The target is a cyclic nucleotide-binding protein from Actinomycetes. The site of interest is made mostly of β-strands and loops, and offers a mix of hydrophobic side chains, charged groups and backbone available for hydrogen bonding.

Target sequence: MPGQQHRRAGQLPTQPSEVLFILKKGRVRVFRVSADGRALTTAIISPGTIFGEMVLLGQRMYDTYAEALDDTMVCVMSRADVQRFLLADARIAARITAILGRRPADLEQRLSGSVFKTVAQRIATTLTTLTSAQPPAGPLRPVGRHPQIALTHEQLAVLAGTPRETCTKVLRDYADHGLLRLARGRTTVLDPERLRDAAG

The starting design, an 82-residue minibinder: DDEDDRIKLKGKAVIPFKDDGRTQLISKDKDKEYIFDIDSDARLIPASPEAEEAFGASIKIPNYEIRKDKDGTLYLRIVKRR

Backbone model:
């Protein structure tokens, strides 16, 4: 095999590089780029989680990119490294399995909502889900009795699968009918029962 | 030490996921573009003229981190394995 010692950058490899990224510090934006050059953010990766698993699982992610947003630290693991980690510590295996298992369920819920629910129903579902997952009211939040969601309208729109302007219009309509109270970067749920009814 | 183990990759660092499952690290600053392939052993392989000039065309970099300084400058840090 004497010719391989002179390989240069740009030589095309014959096999995929099946690696996994671990985000230790900072945040990573995962996005796709359309044919017309528009970027769509599909996820914001938090510290303590992983990304890039799609290649390791044999999936293809056309036009998908990962970009560091702030002060970050990323470690890269080979297939062999992943196997060693999984065999060395069942807690790591359980955590990775939970992360990977949640992603298909989240995508299936978004797809189901886009097919069977109106935009207003999807926004109500999103708010209801976020309220149910909210930490208990306590020392970290004001003593108010109503659940609060600390997300912008843009972030809520992404989760509900609708343009921001449409999301804002629906949120204002819910506020006008007494279901919500809107503030900059914060939405307070005033009537959870009526919100659940609106979710369908 | 820190200066010997640290190579600044100015500009924005991006990791594209290619159609064939290949992964790269790309850092672009003004007219310079540092591209590295990431092989199946998680090693960086210089894949652009700028990266080849800085690291050598046939070198493989086994341990590294992508870091961001206080001033927003991105850099590649060579890290020893534990």
């Amino acid at each position: 095999m004497p010719g391989q010692q002179h390989r240069r950058a740009g030589q095309l490899p014959t096999q995929p590089s099946e690696v996994l990224f671990i985000l230790k510090k900072g945040r990573v934006r995962v996005f796709r780029v359309s044919a017309d050059g528009r970027a769509l953010t599909t996820a914001i990766i938090s510290p303590g989680t992983i990304f890039g698993e799609m290649v390791l699982l044999g999936q293809r992610m056309y036009d998908t990119y990962a970009e560091a947003l702030d002060d970050t630290m990323v470690c890269v693991m080979s297939r062999a490294d992943v196997q060693r980690f999984l065999l060395a510590d069942a807690r790591i295996a359980a955590r990775i399995t939970a992360i990977l298992g949640r992603r298909p369920a989240d995508l299936e819920q978004r797809l189901s909502g886009s097919v069977f629910k109106t935009v207003a129903q999807r926004i109500a579902t999103t708010l209801t889900t976020l309220t149910s997952a909210q930490p208990p009211a306590g020392p970290l939040r004001p003593v108010g009795r109503h659940p609060q969601i600390a997300l912008t309208h843009e972030q809520l729109a992404v989760l509900a699968g609708t343009p921001r302007e449409t999301c804002t219009k629906v949120l204002r309509d819910y506020a006008d009918h007494g279901l919500l109270r809107l503030a900059r970067g914060r939405t307070t749920v005033l009537d959870p029962e009526r919100l659940r009814d609106a979710a369908g | 030490d820190d200066e010997d183990d640290r190579i600044k990759l100015k500009g924005k660092a991006v990791i594209p996921f290619k159609d064939d499952g290949r992964t790269q690290l790309i850092s672009k600053d003004k007219d310079k573009e540092y591209i590295f392939d990431i092989d199946s052993d998680a090693r960086l392989i210089p894949a652009s003229p700028e990266a080849e000039e800085a690291f050598g065309a046939s070198i493989k970099i086994p341990n590294y981190e992508i870091r961001k300084d206080k001033d927003g400058t991105l850099y590649l840090r060579i890290v020893k394995r534990r």

All structures and effects here come from comparing computer predictions, and none has been measured.

## Mutant 1: I38T and K68N

Together, I38T and K68N are predicted to weaken binding. The binder trades a hydrophobic side chain on strand 4 for a small polar one and loses a positive charge on strand 6. Neither design docks reliably, so contacts cannot explain the drop. The starting design remains the current lead.

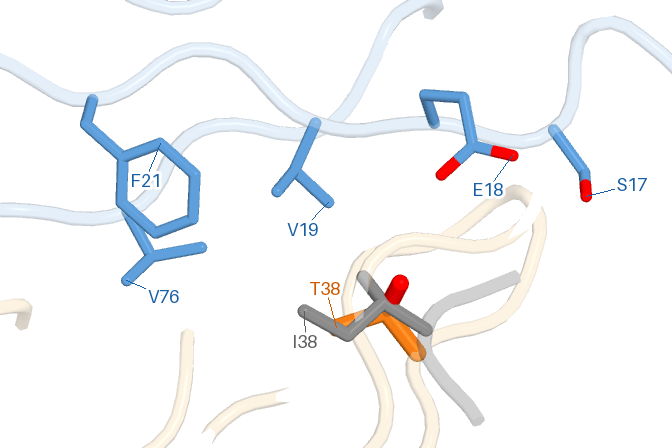
I38T near target Ser17, Val19 and Phe21, with the old side chain in gray, the new one in orange and target residues in blue. In every panel, a dashed line is a polar contact in that particular model; the text follows the consensus of the predictions, so the two can differ.

## Mutant 2: F17M and S40L

F17M and S40L, when placed in the current lead, shift predicted binding unfavorably. A flexible methionine replaces an aromatic ring on binder strand 2, and a loop serine gives way to greasy leucine. With the binder's placement still uncertain, the cause is unclear.

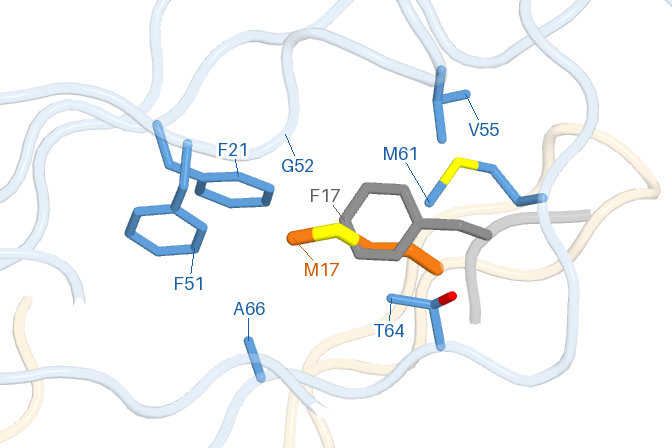
F17M with target Phe21, Phe51, Met61 and Thr64.

## Mutant 3: G21L and A47V

Modeled next are G21L and A47V, which appear to impair binding. Both add hydrophobic bulk to the binder, on strand 3 and in a loop respectively, but there is no dependable interface in which to judge their fit.

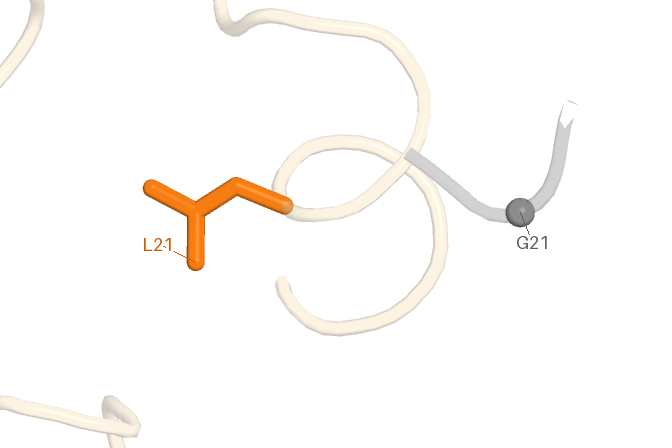
G21L, with the old binder laid onto the new pose and no target residue close enough to draw.

## Mutant 4: R22M and P46N

The predicted grip of the R22M and P46N variant loosens. Binder strand 3 loses a charge and strand 5 a rigid proline. Again the docking is too uncertain to say why, and the starting design stays in place.

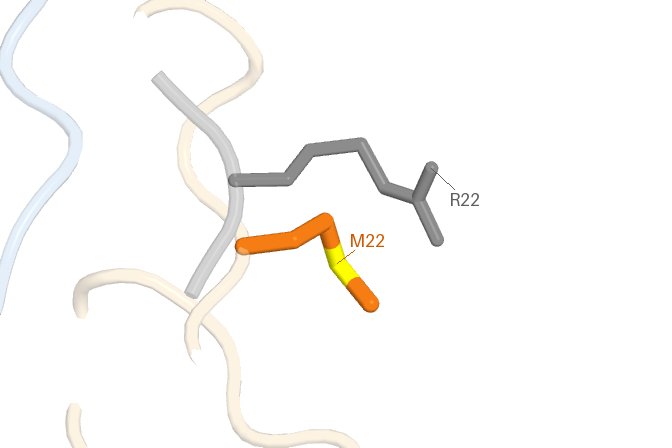
R22M, with the old binder overlaid on the new pose and no target residue within drawing range.

## Mutant 5: D20S, Y64F and I66V

With D20S, Y64F and I66V, modeled engagement with the target likely intensifies. The binder now settles into a credible pose, with strand 6 running along a target strand. Its Phe64 packs against target Val74 and Val76 and makes a backbone hydrogen bond with Val74. Its Val66 rests on target Ala68 and pairs with the backbone of Thr72. The binder's loop residue Ser20 only grazes target Pro13, Thr14 and Pro16.

Dropping tyrosine's hydroxyl and trimming isoleucine plausibly let strand 6 lie closer to this nonpolar surface, though no edit is tested alone. All three are carried forward in the current lead.

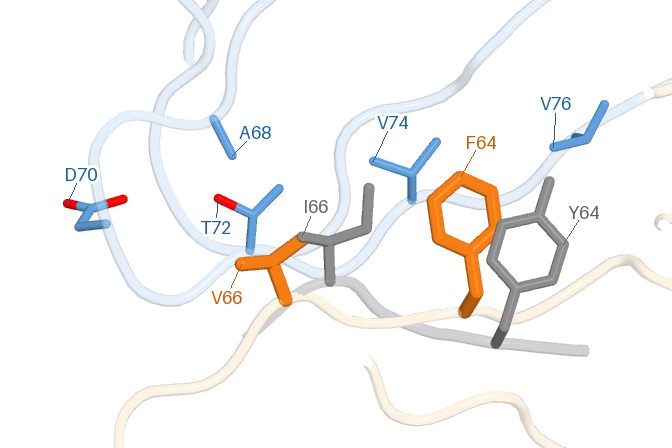
I66V and Y64F beside target Ala68, Thr72, Val74 and Val76, with the old binder laid onto the new pose.

## Mutant 6: F17E and D39T

Here's what F17E and D39T do to this binder: they sharply lower predicted affinity. In the current lead, binder Phe17 nestles among target Phe21, Phe51, Gly52, Met54, Met61 and Thr64, and shares a backbone hydrogen bond with Thr64. Binder Asp39, on strand 4, merely brushes target Ser17 and Val19.

The mutant no longer docks convincingly. Burying a charged glutamate in that largely greasy pocket would be costly, making F17E the likelier culprit.

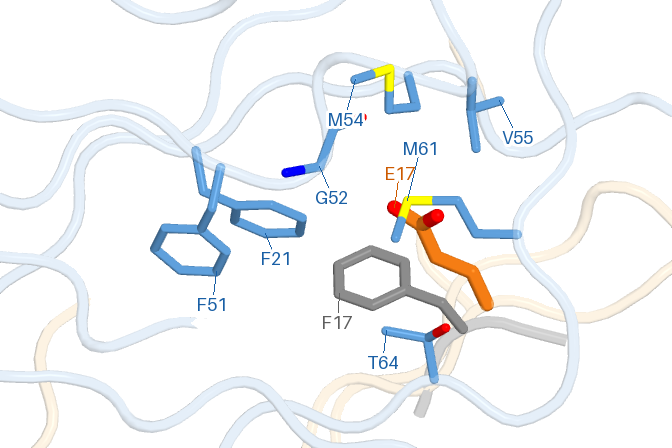
F17E among target Phe21, Phe51, Met54 and Met61.

## Mutant 7: A42I and E52K

A42I with E52K greatly weakens computed binding. Binder Ala42, on strand 5, sits against target Val76 and Ser78, while binder Glu52, on helix 1, has no lasting target contact. The mutant loses its defined pose. Isoleucine may be too big for a space that suits a methyl group, although the charge reversal could also contribute.

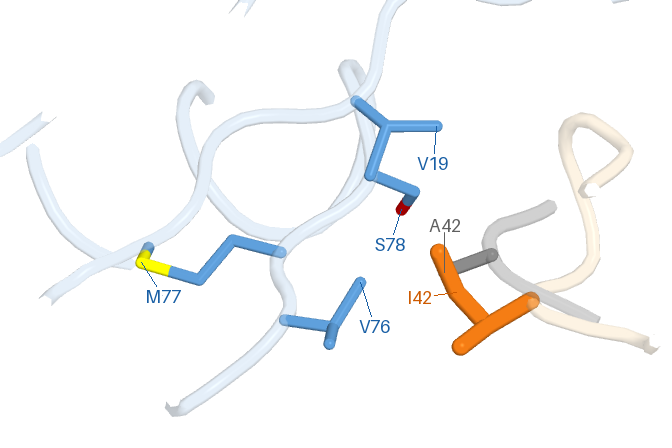
A42I near target Val19, Val76 and Ser78.

## Mutant 8: V14K and V66Y

Placed in the current lead, V14K and V66Y shift predicted binding strongly for the worse. Binder Val14, on strand 2, lies against target Tyr65 and Glu67, and binder Val66 against target Ala68. After the edits, no contacts can be assigned reliably. A bulky tyrosine might push strand 6 away from its backbone partner, but its effect cannot be separated from the lysine's.

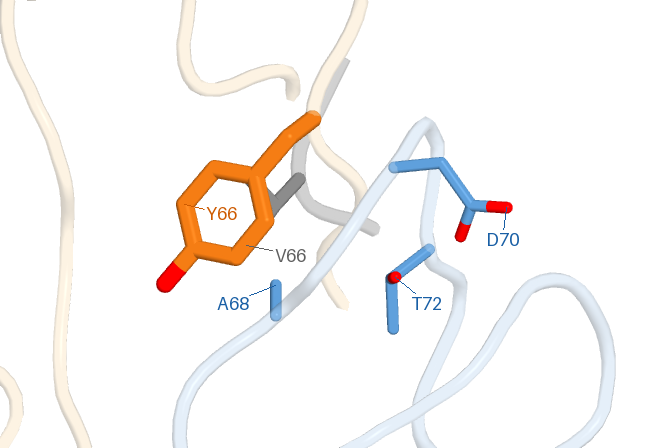
V66Y beside target Ala68, Asp70 and Thr72.

## Mutant 9: A42E, A47G and S48P

This model combines A42E, A47G and S48P, and they appear to impair binding severely. Of the three binder residues, only Ala42 steadily touches the target, at Val76 and Ser78, and the mutant has no settled placement. As with isoleucine, a larger side chain may not fit there. The glycine and proline could also reshape their loop.

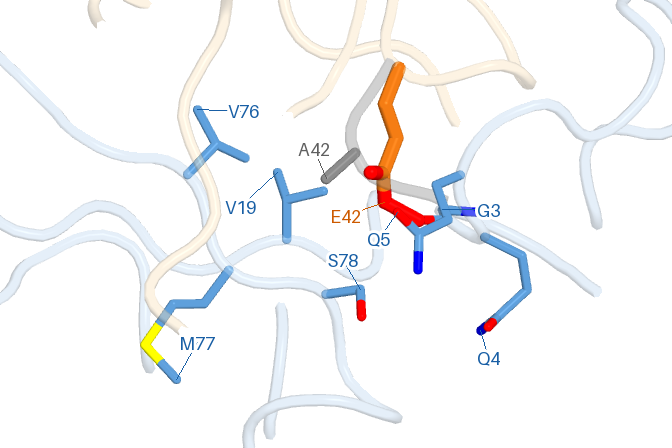
A42E with target Val76, Met77 and Ser78 among its neighbors.

## Mutant 10: F17H, T23I and E50S

With F17H, T23I and E50S, the binder's predicted grip loosens dramatically, and its pose becomes uncertain. Histidine keeps a ring at binder position 17 but is probably too polar for the pocket. On strand 3, binder Thr23 touches target Phe21 and hydrogen-bonds to the backbone of Ser17, using a hydroxyl that isoleucine lacks. The binder's helical Glu50 has no regular target partner to lose.

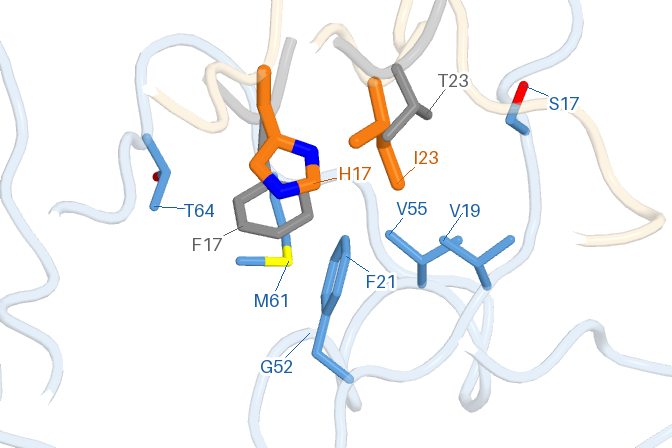
F17H and T23I with target Ser17, Phe21, Met61 and Thr64.

## Mutant 11: F17V and S20R

The F17V and S20R variant's modeled engagement likely fades, and no clear pose remains. Valine is hydrophobic but probably too short to fill the space held by binder Phe17, while arginine adds bulk and charge to a loop that only skims the target. The decline is milder than in the glutamate and histidine mutants, which fits a hydrophobic pocket, though the accompanying edits differ.

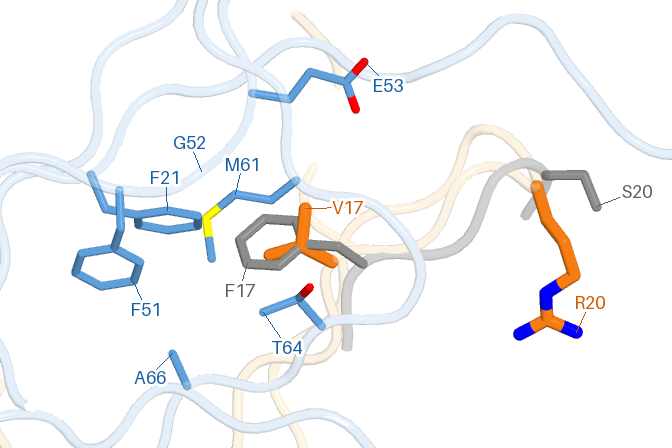
F17V and S20R with target Phe21, Phe51, Met61 and Ala66.

## Mutant 12: F17N and I61L

What do F17N and I61L do to this binder? They lower expected affinity steeply and leave the docking unresolved. I61L is a conservative swap in a binder loop that scarcely reaches target Val76. Suspicion therefore falls on the small, polar asparagine, a poor substitute for a ring packed against target Phe21 and Phe51.

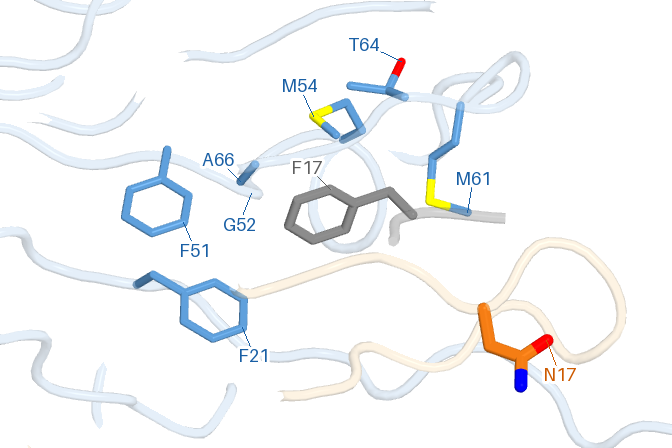
F17N near target Phe21, Phe51 and Met61, with the variant laid onto the earlier design's pose.

## Mutant 13: P16F, G21I and D37S

P16F, G21I and D37S are predicted to weaken binding greatly. In the current lead, binder Pro16 leans on target Tyr65, binder Gly21 shares a backbone hydrogen bond with target Thr14, and binder Asp37 makes no consistent contact. The mutant cannot be placed with confidence. Glycine may allow a close approach or backbone shape that larger residues hinder, in keeping with the earlier G21L mutant.

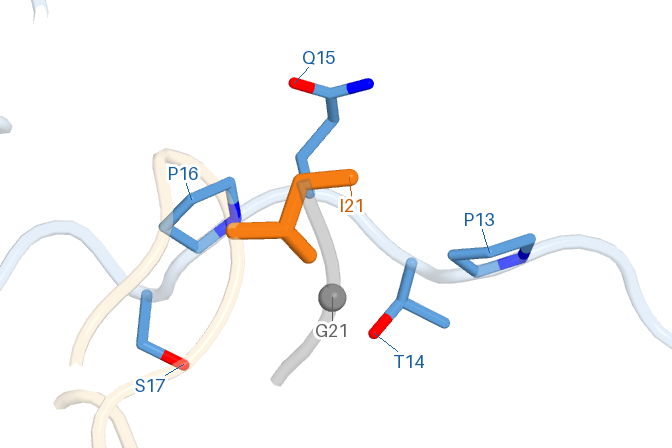
G21I beside target Pro13 through Ser17, with the variant laid onto the earlier design's pose.

## Mutant 14: K18Q and I45P

K18Q and I45P, introduced into the current lead, make computed binding far less favorable and the pose unreliable. Binder Lys18, on strand 2, forms a salt bridge with target Asp63 and a hydrogen bond with Tyr65, and neutral glutamine cannot keep the bridge. Binder Ile45 has no stable contact with the target, but a proline there could distort strand 5. Either edit might be responsible.

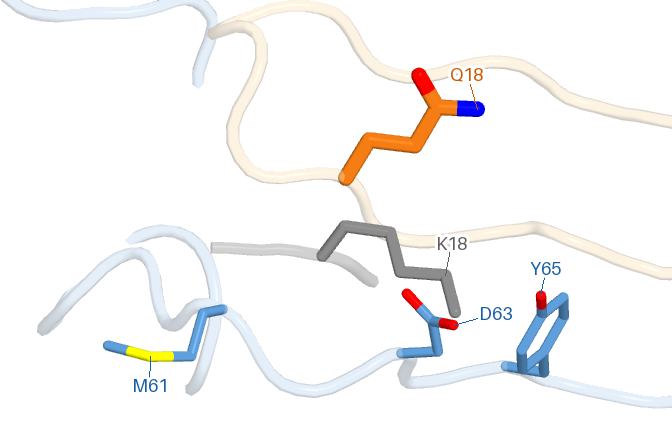
K18Q with target Met61, Asp63 and Tyr65.

## Mutant 15: F17H and D37N

Modeled here are F17H and D37N, which appear to impair binding badly. The docking again becomes doubtful. Since D37N is a modest change at a strand 4 position without persistent target contact, the likelier cause is replacing the binder's pocket-filling Phe17 with a more polar ring.

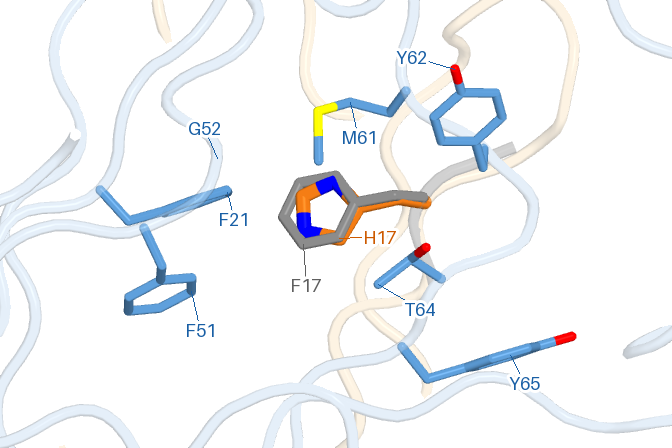
F17H among target Phe21, Phe51, Met61 and Thr64.

## Mutant 16: P62E and N63Y

The predicted grip of the P62E and N63Y variant tightens greatly. Both edits lie on binder strand 6. Where Asn63 only brushed target Val74 and Cys75, Tyr63 packs against Met73 and Cys75, whose sulfur-containing side chains make good partners for an aromatic ring. Binder Glu62 keeps the backbone hydrogen bond that proline made with target Val76. The new packing is a plausible source of the gain, but removing a proline may also help the strand.

Elsewhere, the backbone of binder Thr23 gains a hydrogen bond to target Ser17. Binder Arg81 forms a salt bridge with target Asp81, while also nearing the like-charged target Arg84. Binder Ala13 loses its backbone bond with target Ala68, and binder Lys18 loses its salt bridge and hydrogen bond, suggesting that these are dispensable. This mutant becomes the current lead.

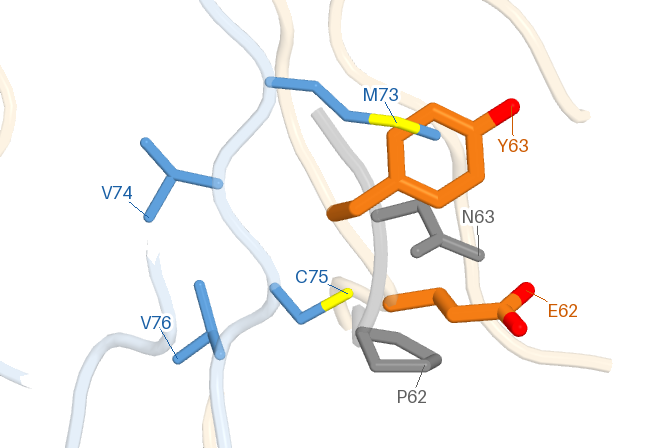
N63Y and P62E along target Met73, Val74, Cys75 and Val76.

## Mutant 17: V14E and P16K

With V14E and P16K, modeled engagement likely intensifies. Both positions on binder strand 2 touch target Tyr65 before and after, and glutamate and lysine have carbon stems that can lie against a ring. The new contact is a backbone hydrogen bond between binder Phe17 and target Asp63. Replacing the neighboring proline may let the strand pair more fully, though the edits are not tested separately. Both are kept.

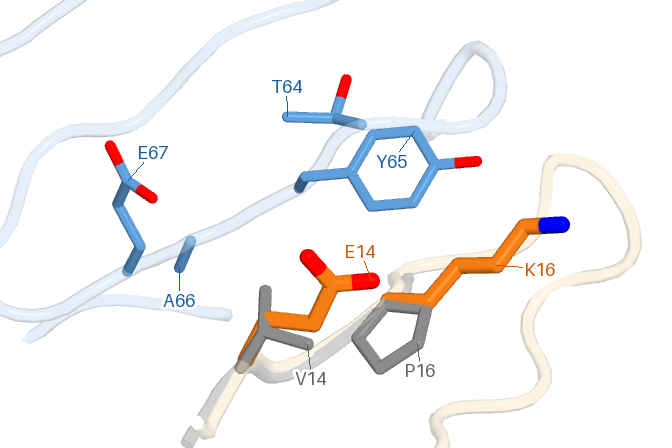
V14E and P16K beside target Thr64, Tyr65, Ala66 and Glu67.

## What this target wants

The best design overall is mutant 17, which carries V14E, P16K, D20S, P62E, N63Y, Y64F and I66V. It is predicted to bind far better than the start, with a confidently modeled interface.

Final sequence: DDEDDRIKLKGKAEIKFKDSGRTQLISKDKDKEYIFDIDSDARLIPASPEAEEAFGASIKIEYFEVRKDKDGTLYLRIVKRR

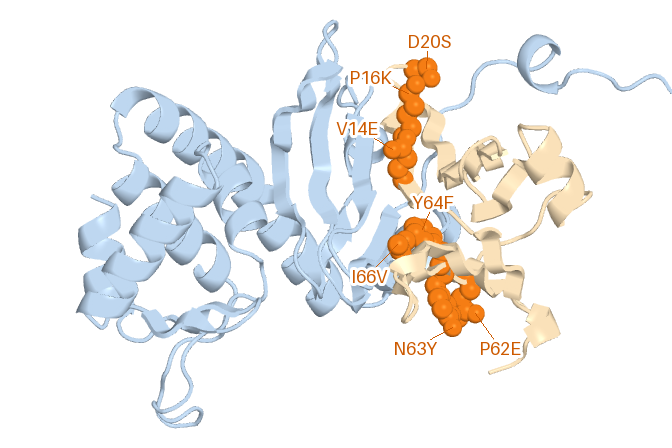
The final complex, with the target in pale blue, the binder in pale orange and side chains that differ from the start as orange spheres.

The predictions favor a binder that pairs strands 2 and 6 with the target's backbone and supports them with hydrophobic packing. On strand 2, that means Phe17 in the pocket around target Phe21, Phe51 and Met61, with binder Ile15 alongside. Binder positions 14 and 16 accept long, charged side chains against target Tyr65. On strand 6, the favored set is aromatic Tyr63 against target Met73 and Cys75, nonpolar Phe64 against target Phe21, Val74 and Val76, and compact Val66 against target Ala68. Around this core, binder Lys12, Asp19, Arg67 and Arg81 form salt bridges with target Glu67, Arg60, Asp71 and Asp81, respectively.

Because every mutant combines edits, lessons about single positions remain inferences. Within that limit, the predictions favor keeping binder Gly21 and Ala42 small, and avoiding polar or smaller replacements for Phe17, a bulky ring at position 66, and prolines in the two pairing strands.